User: How can a nanobody cover a patch of greasy side chains while also satisfying the charges and backbone groups around it? The target is a FAS1-like dehydratase domain-containing protein from an Actinomycetota bacterium.

Target: MIDPAIVGKRITSSTDFTVNQDAITRFCQAIGERDDSIAPPTFSFTFIIAAFEETLKGAGVDWSRMVHGDQRFEIREPIKAGDKLSISSTVESVRSAAGNELVTVRADIEREGQEIIHAWSTLVVRG

Starting nanobody: DVQLQASGGGSVQAGGSLRLSCVASQNIDSFFLMGWYRQVPGSQRERVALINFAGTSYAGSVEGRFTISRDNAKNSIYLQMNNLKPEDSAVYYCRAFRRRFYWGQGTQVTVSS

Structure prediction before any mutation:
């Protein structure tokens, strides 16, 4: 059972993530996107999933039963090659529905001190 | 559903090398995160190495000795393990994430003094 006291916990990554063009190109090829001049928003999840594991460490999440559910983005500026990104992760809610536990985690992605993307992910942990 | 098959374990003397392989039953181009974990009896699995679209990361205890790599054409990731120490002895598991986490079956690595 996930500890609801974790709601509001926020962790900022200790290192920046550097985005290179090869990473963007490989992701675009994987999803069938021909325009690799910027990263599609879903590219950001490659950084975000490990940040979620770190933020939820010790909260009682059974990762073997976890499925990624809903995903939302607010995009102010796209990710592009050469970016150095800082990721902050916040647990927004923990709730139960139909025998599952649902954790909503928000990632805030910054470039040069500006938040360029907010991403909300629902993690469904099955009962 | 995705199946992961880890192989390449074995017995070596300290200072030796091994290369682990993990083959996926599906194309790995779209996996956001893949990696290697290890477990000794009575302990939790611990992260050894991760690979994502942007790069790699390692546990401090293996940094400089182990290298994770990906070959998408073969639907595989690898772990090159050099300068092995007895404390590296464990069952090694590969792991991948797309919408959920998938685990491979373990492969035993034994390093003798």
């Amino acid at each position: 059972m996930i500890d609801p006291a974790i709601v509001g916990k926020r962790i900022t990554s200790s290192t920046d993530f550097t985005v290179n063009q090869d990473a963007i190109t490989r992701f675009c090829q994987a999803i069938g996107e021909r325009d690799d001049s910027i990263a599609p928003p879903t590219f950001s999840f490659t950084f975000i999933i490990a940040a979620f594991e770190e933020t939820l460490k010790g909260a009682g999440v059974d990762w073997s039963r976890m499925v990624h559910g809903d995903q939302r983005f607010e995009i102010r500026e796209p990710i592009k090659a050469g970016d150095k990104l800082s990721i902050s992760s916040t647990v927004e809610s923990v709730r139960s529905a139909a025998g599952n536990e649902l954790v909503t985690v928000r990632a805030d992605i910054e470039r040069e001190g500006q938040e360029i993307i907010h991403a909300w992910s629902t993690l469904v942990v099955r009962g | 559903d995705v199946q992961l098959q880890a192989s390449g374990g074995g017995s070596v003397q300290a200072g030796g090398s091994l290369r682990l392989s993990c083959v996926a039953s599906q194309n790995i181009d779209s996996f956001f995160l893949m990696g290697w974990y290890r477990q000794v009896p009575g302990s939790q699995r611990e992260r050894v190495a991760l690979i994502n679209f942007a790069g790699t990361s390692y546990a401090g205890s293996v940094e400089g000795r182990f290298t994770i790599s990906r070959d998408n054409a073969k639907n595989s990731i690898y772990l090159q393990m050099n300068n092995l120490k007895p404390e590296d002895s464990a069952v090694y598991y590969c792991r991948a994430f797309r919408r959920r986490f998938y685990w491979g079956q373990g492969t035993q690595v034994t390093v003798s003094s």

Expert: It has to match both shape and polarity. Every complex discussed here is a computed model, so the outcomes are predictions too, not measurements. Numbering is sequential along each chain, not an antibody scheme. Mutations are always in the binder, and the partners they touch are the target's.

User: In CDR3, R99 lies against V67 and makes a backbone hydrogen bond with H68. What does R99G do?

Expert: The variant ranks lower than the start. Glycine keeps the bond but loses V67, and some CDR2 contacts lapse. Lost packing or a floppier loop may be responsible.

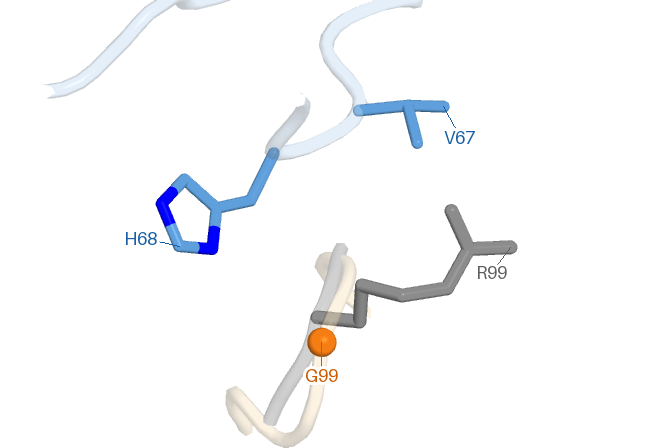
R99G beside target V67 and H68, with the old side chain gray, the new orange and target residues blue. Throughout, dashed lines are the polar contacts of just the one model drawn; some don't hold up in repeat predictions, and the text doesn't count them.

User: F32 in CDR1 touches F27, F45 and T46, while R100 touches V67. How about F32S with R100Y?

Expert: That ranks far lower, with no reliable binding arrangement. Removing a ring from the aromatic patch could explain it, but neither mutation is isolated.

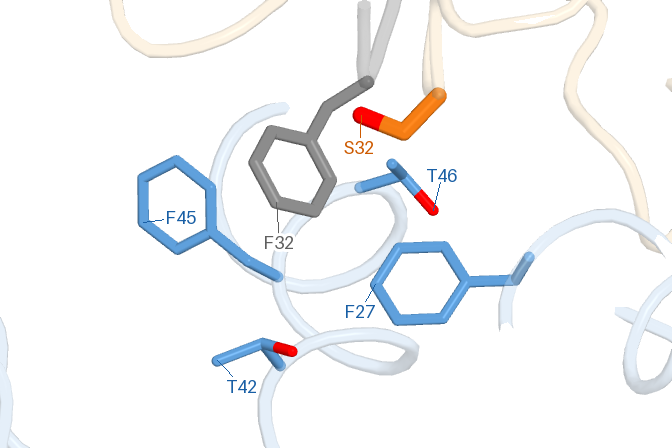
F32S near target F27, F45 and T46.

User: N52 in CDR2 hydrogen-bonds to the backbone of T46. And N52H?

Expert: It ranks lower. Histidine meets F47 and binder A54 reaches target F17, but the hydrogen bond disappears, and the added packing apparently cannot replace it.

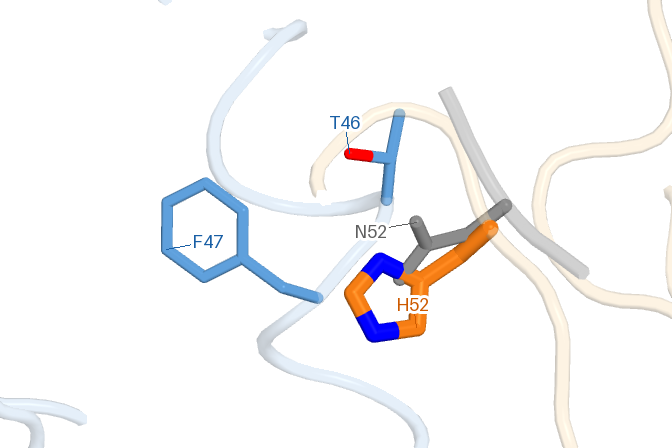
N52H beside target T46 and F47.

User: F53 contacts R26, F27 and T46, sharing the last two with F32. What about F32Y plus F53Y?

Expert: This variant ranks higher and becomes the running best. Y32 keeps its packing partners, Y53 adds A23 and F43, and binder D29 forms a salt bridge with target R26. These gains may outweigh the backbone hydrogen bonds lost at both mutated positions.

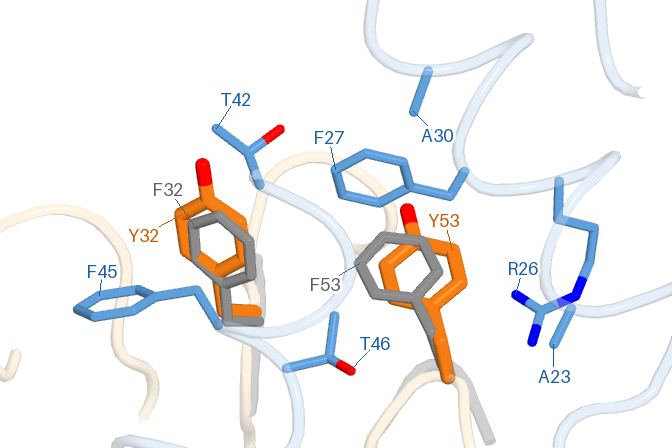
F32Y and F53Y among target A23, R26, F27, F45 and T46.

User: Y53 now spans A23 to F43, and R99 bonds to H68. What if Y53F comes with R99G?

Expert: The pair ranks far lower and cannot be placed with confidence. R99G is unfavorable alone, so it plausibly contributes.

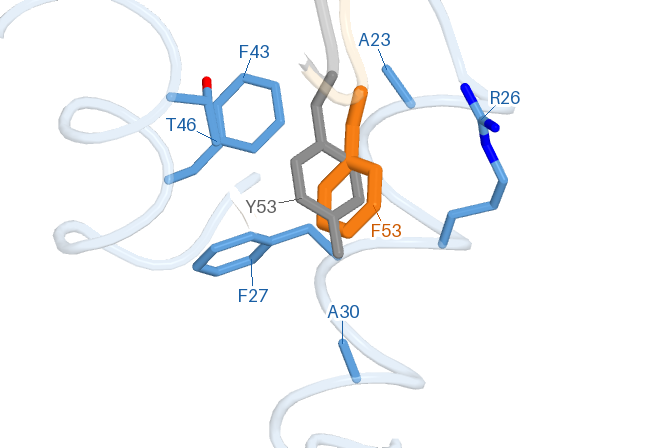
Y53F near target A23, R26, F27 and F43.

User: Both tyrosines lean on F27 and T46. How do Y32L and Y53L fare together?

Expert: They rank far lower, leaving the complex uncertain. Leucine is hydrophobic too, so ring size or flatness probably matters at one or both positions.

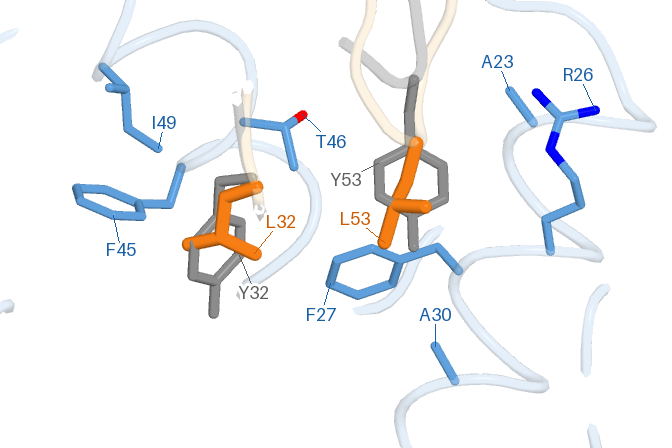
Y32L and Y53L near target R26, F27, F45 and T46.

User: A54 only grazes T18 and F47, while Y53 covers F27 and F43. What about Y53F with A54V?

Expert: It ranks higher, so the running best now carries Y32, F53 and V54. Valine nestles among F17, V19, F43 and F47, and F53 regains backbone hydrogen bonds to R26 and T46. Filling that hydrophobic hollow probably helps, though the two effects cannot be separated.

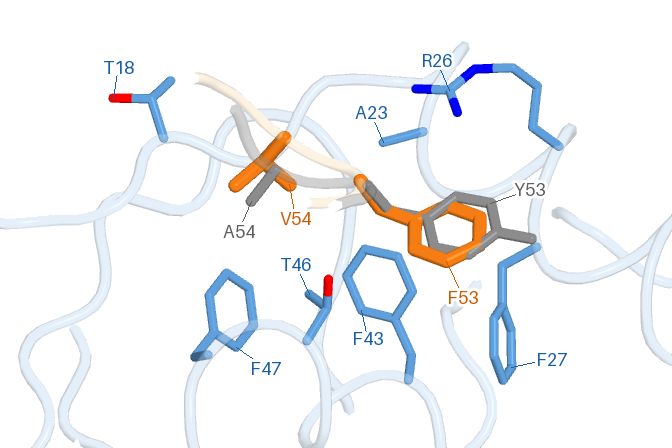
Y53F and A54V near target R26, F43, T46 and F47.

User: With V54 in that hollow and Y32 against F27, F45 and T46, what do Y32I and V54F do?

Expert: The variant ranks far lower, and no dependable pose emerges. Phenylalanine may overfill the hollow, isoleucine may substitute poorly for a ring, or both.

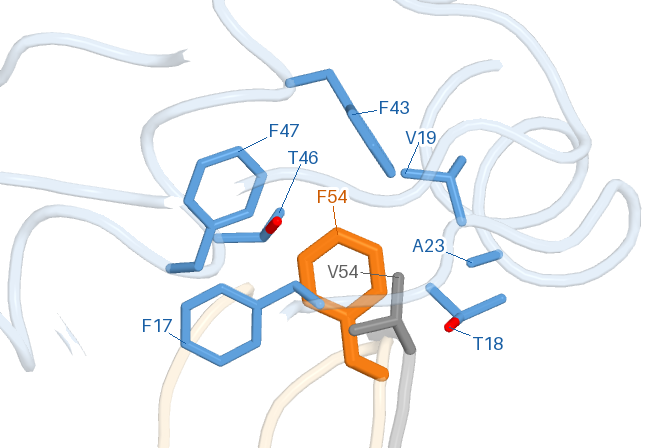
V54F among target F17, V19, F43 and F47.

User: D29 now just brushes A30. How about D29L with Y32D, which replaces the ring against F27 and F45?

Expert: Together they rank far lower. L29 stays peripheral, while D32 keeps F45 and its backbone bond but stops packing against F27 and T46. A charge in this greasy patch is probably costly.

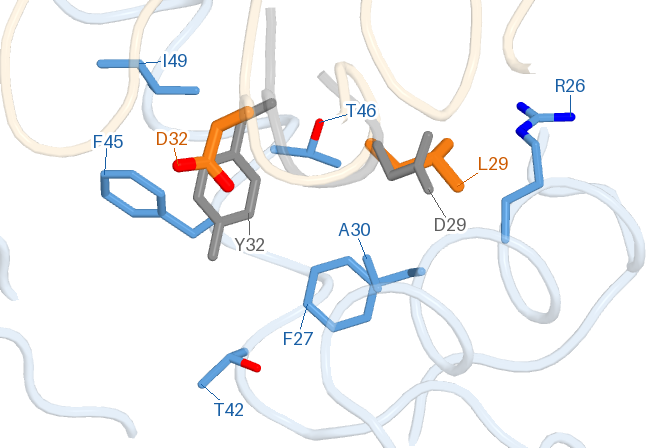
D29L and Y32D near target F27, A30, F45 and T46.

User: I28 in CDR1 has no lasting contact with the target. And I28V?

Expert: It ranks higher and is carried forward in the running best. V28 also stays off the target, but binder D29 recovers its salt bridge with R26. The loop may settle differently, though no direct contact explains the gain.

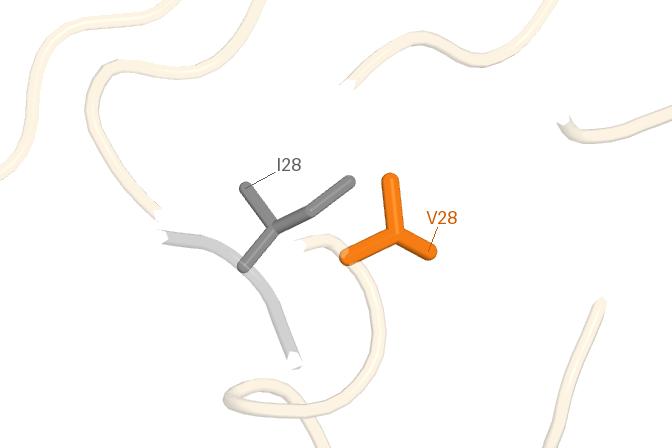
I28V, with no target residue close enough to draw.

User: L33 rests on I49, and S57 has no stable partner. What about L33T plus S57N?

Expert: This one ranks lower. T33 only skims T46 and I49, N57 gains no partner, and binder Y32 and F53 each lose a backbone bond. Thinner hydrophobic cover is a plausible cause, though S57N may contribute.

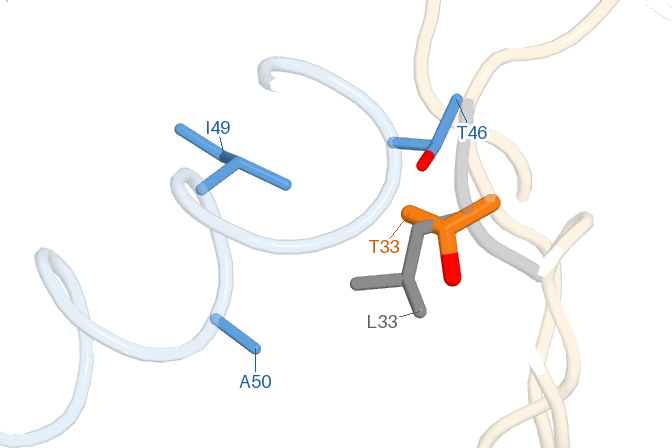
L33T near target T46, I49 and A50.

User: N52 touches T46 and still bonds to its backbone. What happens with N52P?

Expert: Proline ranks far lower. It still touches T46 but cannot donate the hydrogen bond. Histidine loses that bond too, which suggests it matters, and proline may also strain the loop.

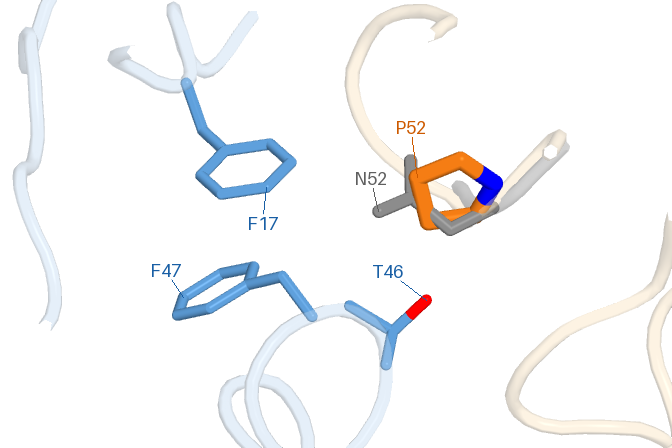
N52P near target F17, T46 and F47.

User: D29 pairs with the charge of R26. How does D29F compare?

Expert: It ranks lower. The ring lies against R26, but the salt bridge goes, as does binder F53's backbone bond to that arginine. An opposite charge seems more useful here than bulk.

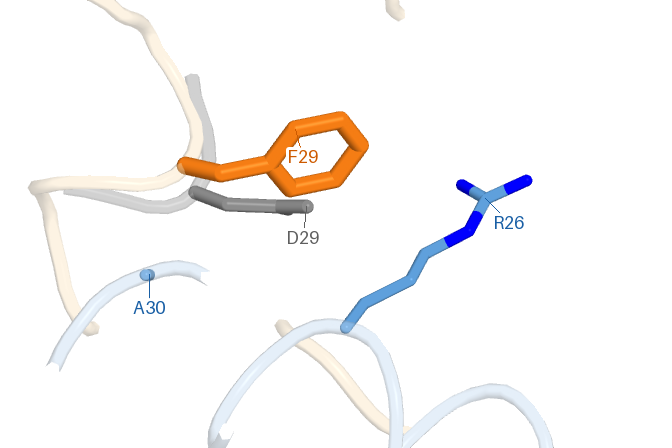
D29F beside target R26 and A30.

User: F97 in CDR3 sits against I49 and M66. What if F97D accompanies D29N at the R26 salt bridge?

Expert: The combination ranks far lower. D97 hardly reaches I49, and N29 keeps only a glancing contact with A30. Lost hydrophobic packing and lost charge pairing could both count.

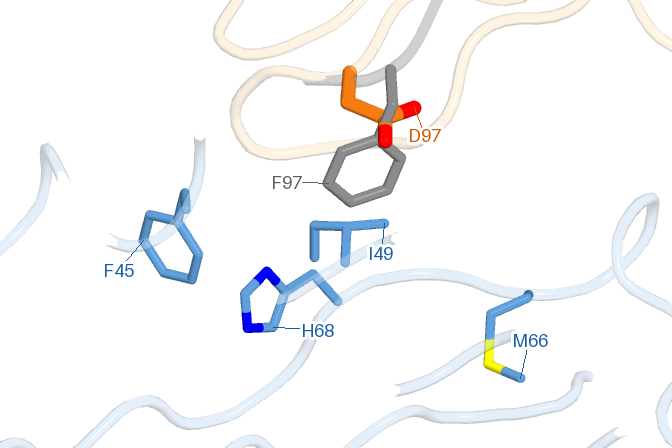
F97D near target F45, I49, M66 and H68.

User: Binder F53 touches R26, F27, F43 and T46, and binder R95 forms a salt bridge with the target's E53. What about F53E with R95G?

Expert: They rank far lower, without a trustworthy pose. Putting a charge among aromatic rings and removing a salt bridge are both plausible causes.

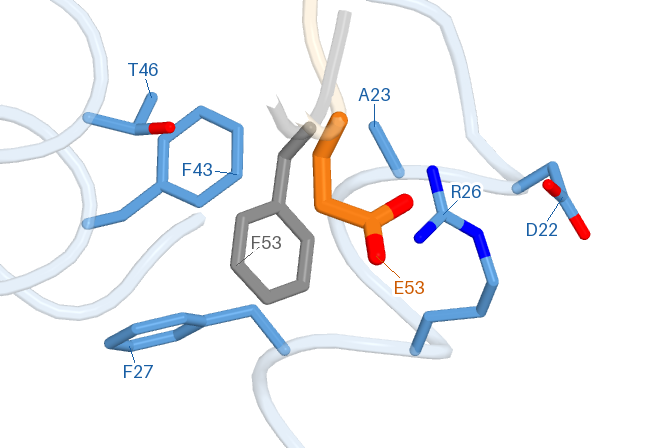
F53E laid onto the earlier design's pose, near target R26, F27, F43 and T46.

User: Y32 covers F27, F45 and T46, while R100 touches V67 near the similarly charged R126. And Y32K with R100L?

Expert: This variant ranks far lower, and its placement is unresolved. Lysine in the aromatic patch may outweigh any relief of repulsion, but R100L could hurt too.

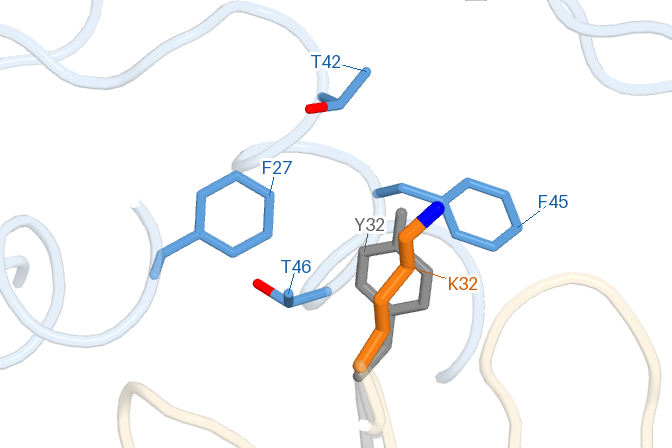
Y32K near target F27, F45 and T46.

User: What does F97L alone do, where the ring meets I49 and M66?

Expert: It ranks far lower. Leucine loses M66 and scarcely meets I49, while CDR1 and CDR2 lose bonds to T46 and new framework contacts appear. The ring may help set the whole nanobody's orientation.

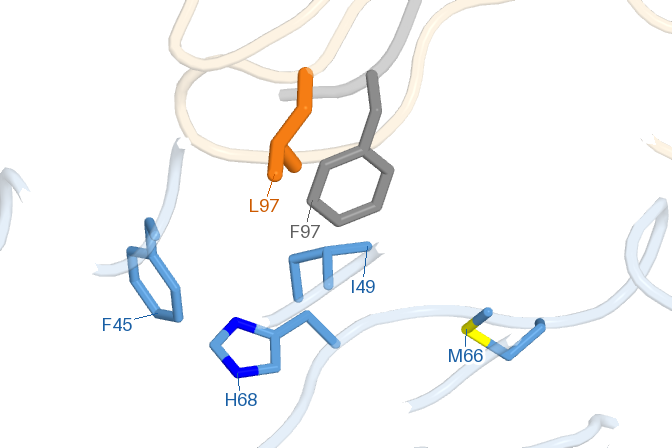
F97L near target F45, I49, M66 and H68.

User: N52 bonds to T46, and V54 occupies the hollow by F43 and F47. How about N52T with V54Y?

Expert: The pair ranks far lower, with no convincing docked arrangement. Threonine may miss the bond, and tyrosine may be too large.

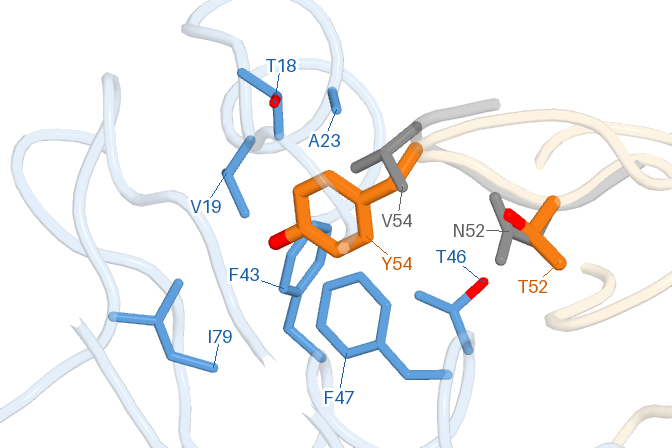
N52T and V54Y near target V19, F43, T46 and F47.

User: And V54G, removing the side chain that touches F17, V19, F43 and F47?

Expert: Glycine ranks far lower. Only faint contacts with F17, T18, N20 and A23 remain, which supports the idea that the hollow needs filling.

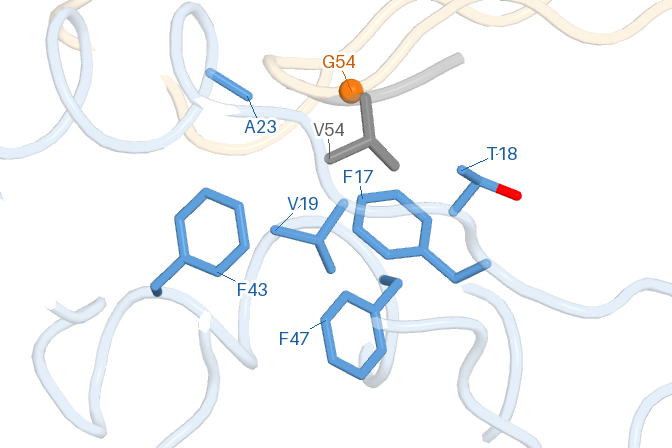
V54G among target F17, V19, F43 and F47.

User: Which design is best overall?

Expert: The one carrying I28V, F32Y and A54V. It ranks far higher than the start, and its interface is predicted with confidence.

Final nanobody: DVQLQASGGGSVQAGGSLRLSCVASQNVDSFYLMGWYRQVPGSQRERVALINFVGTSYAGSVEGRFTISRDNAKNSIYLQMNNLKPEDSAVYYCRAFRRRFYWGQGTQVTVSS

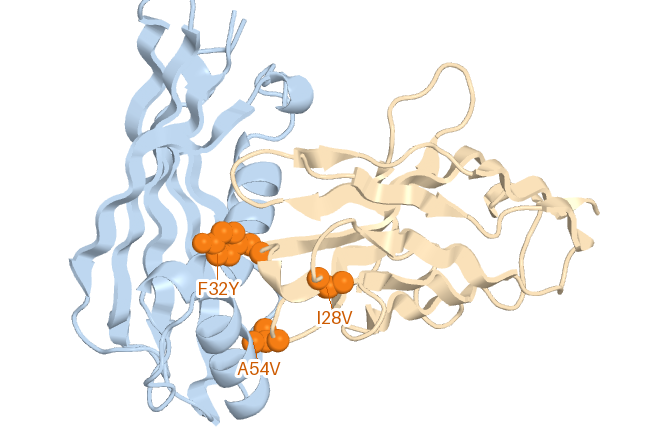
The final complex, target pale blue and binder pale orange, with side chains that differ from the start as orange spheres.

User: What does this target want from a binder?

Expert: The predictions favor aromatic rings at binder positions 32 and 53, around target F27 and T46, and at 97, against target I49 and M66. They also favor a compact hydrophobic side chain such as valine at 54. Binder L33 and F101 extend the cover over target I49, although F101 is never varied.

Among polar contacts, the models favor binder N52 bonding to the backbone of target T46 and binder D29 pairing with target R26, perhaps helped indirectly by valine at 28. The best design also keeps R95 against target E53 and R99 along target H68.

The predictions argue against charges or smaller aliphatic groups in place of the rings, glycine at 54 or 99, and giving up the hydrogen bond at 52. Large rings at 54 also look unfavorable, though that evidence, like the evidence for 32 and 53, comes only from paired mutations.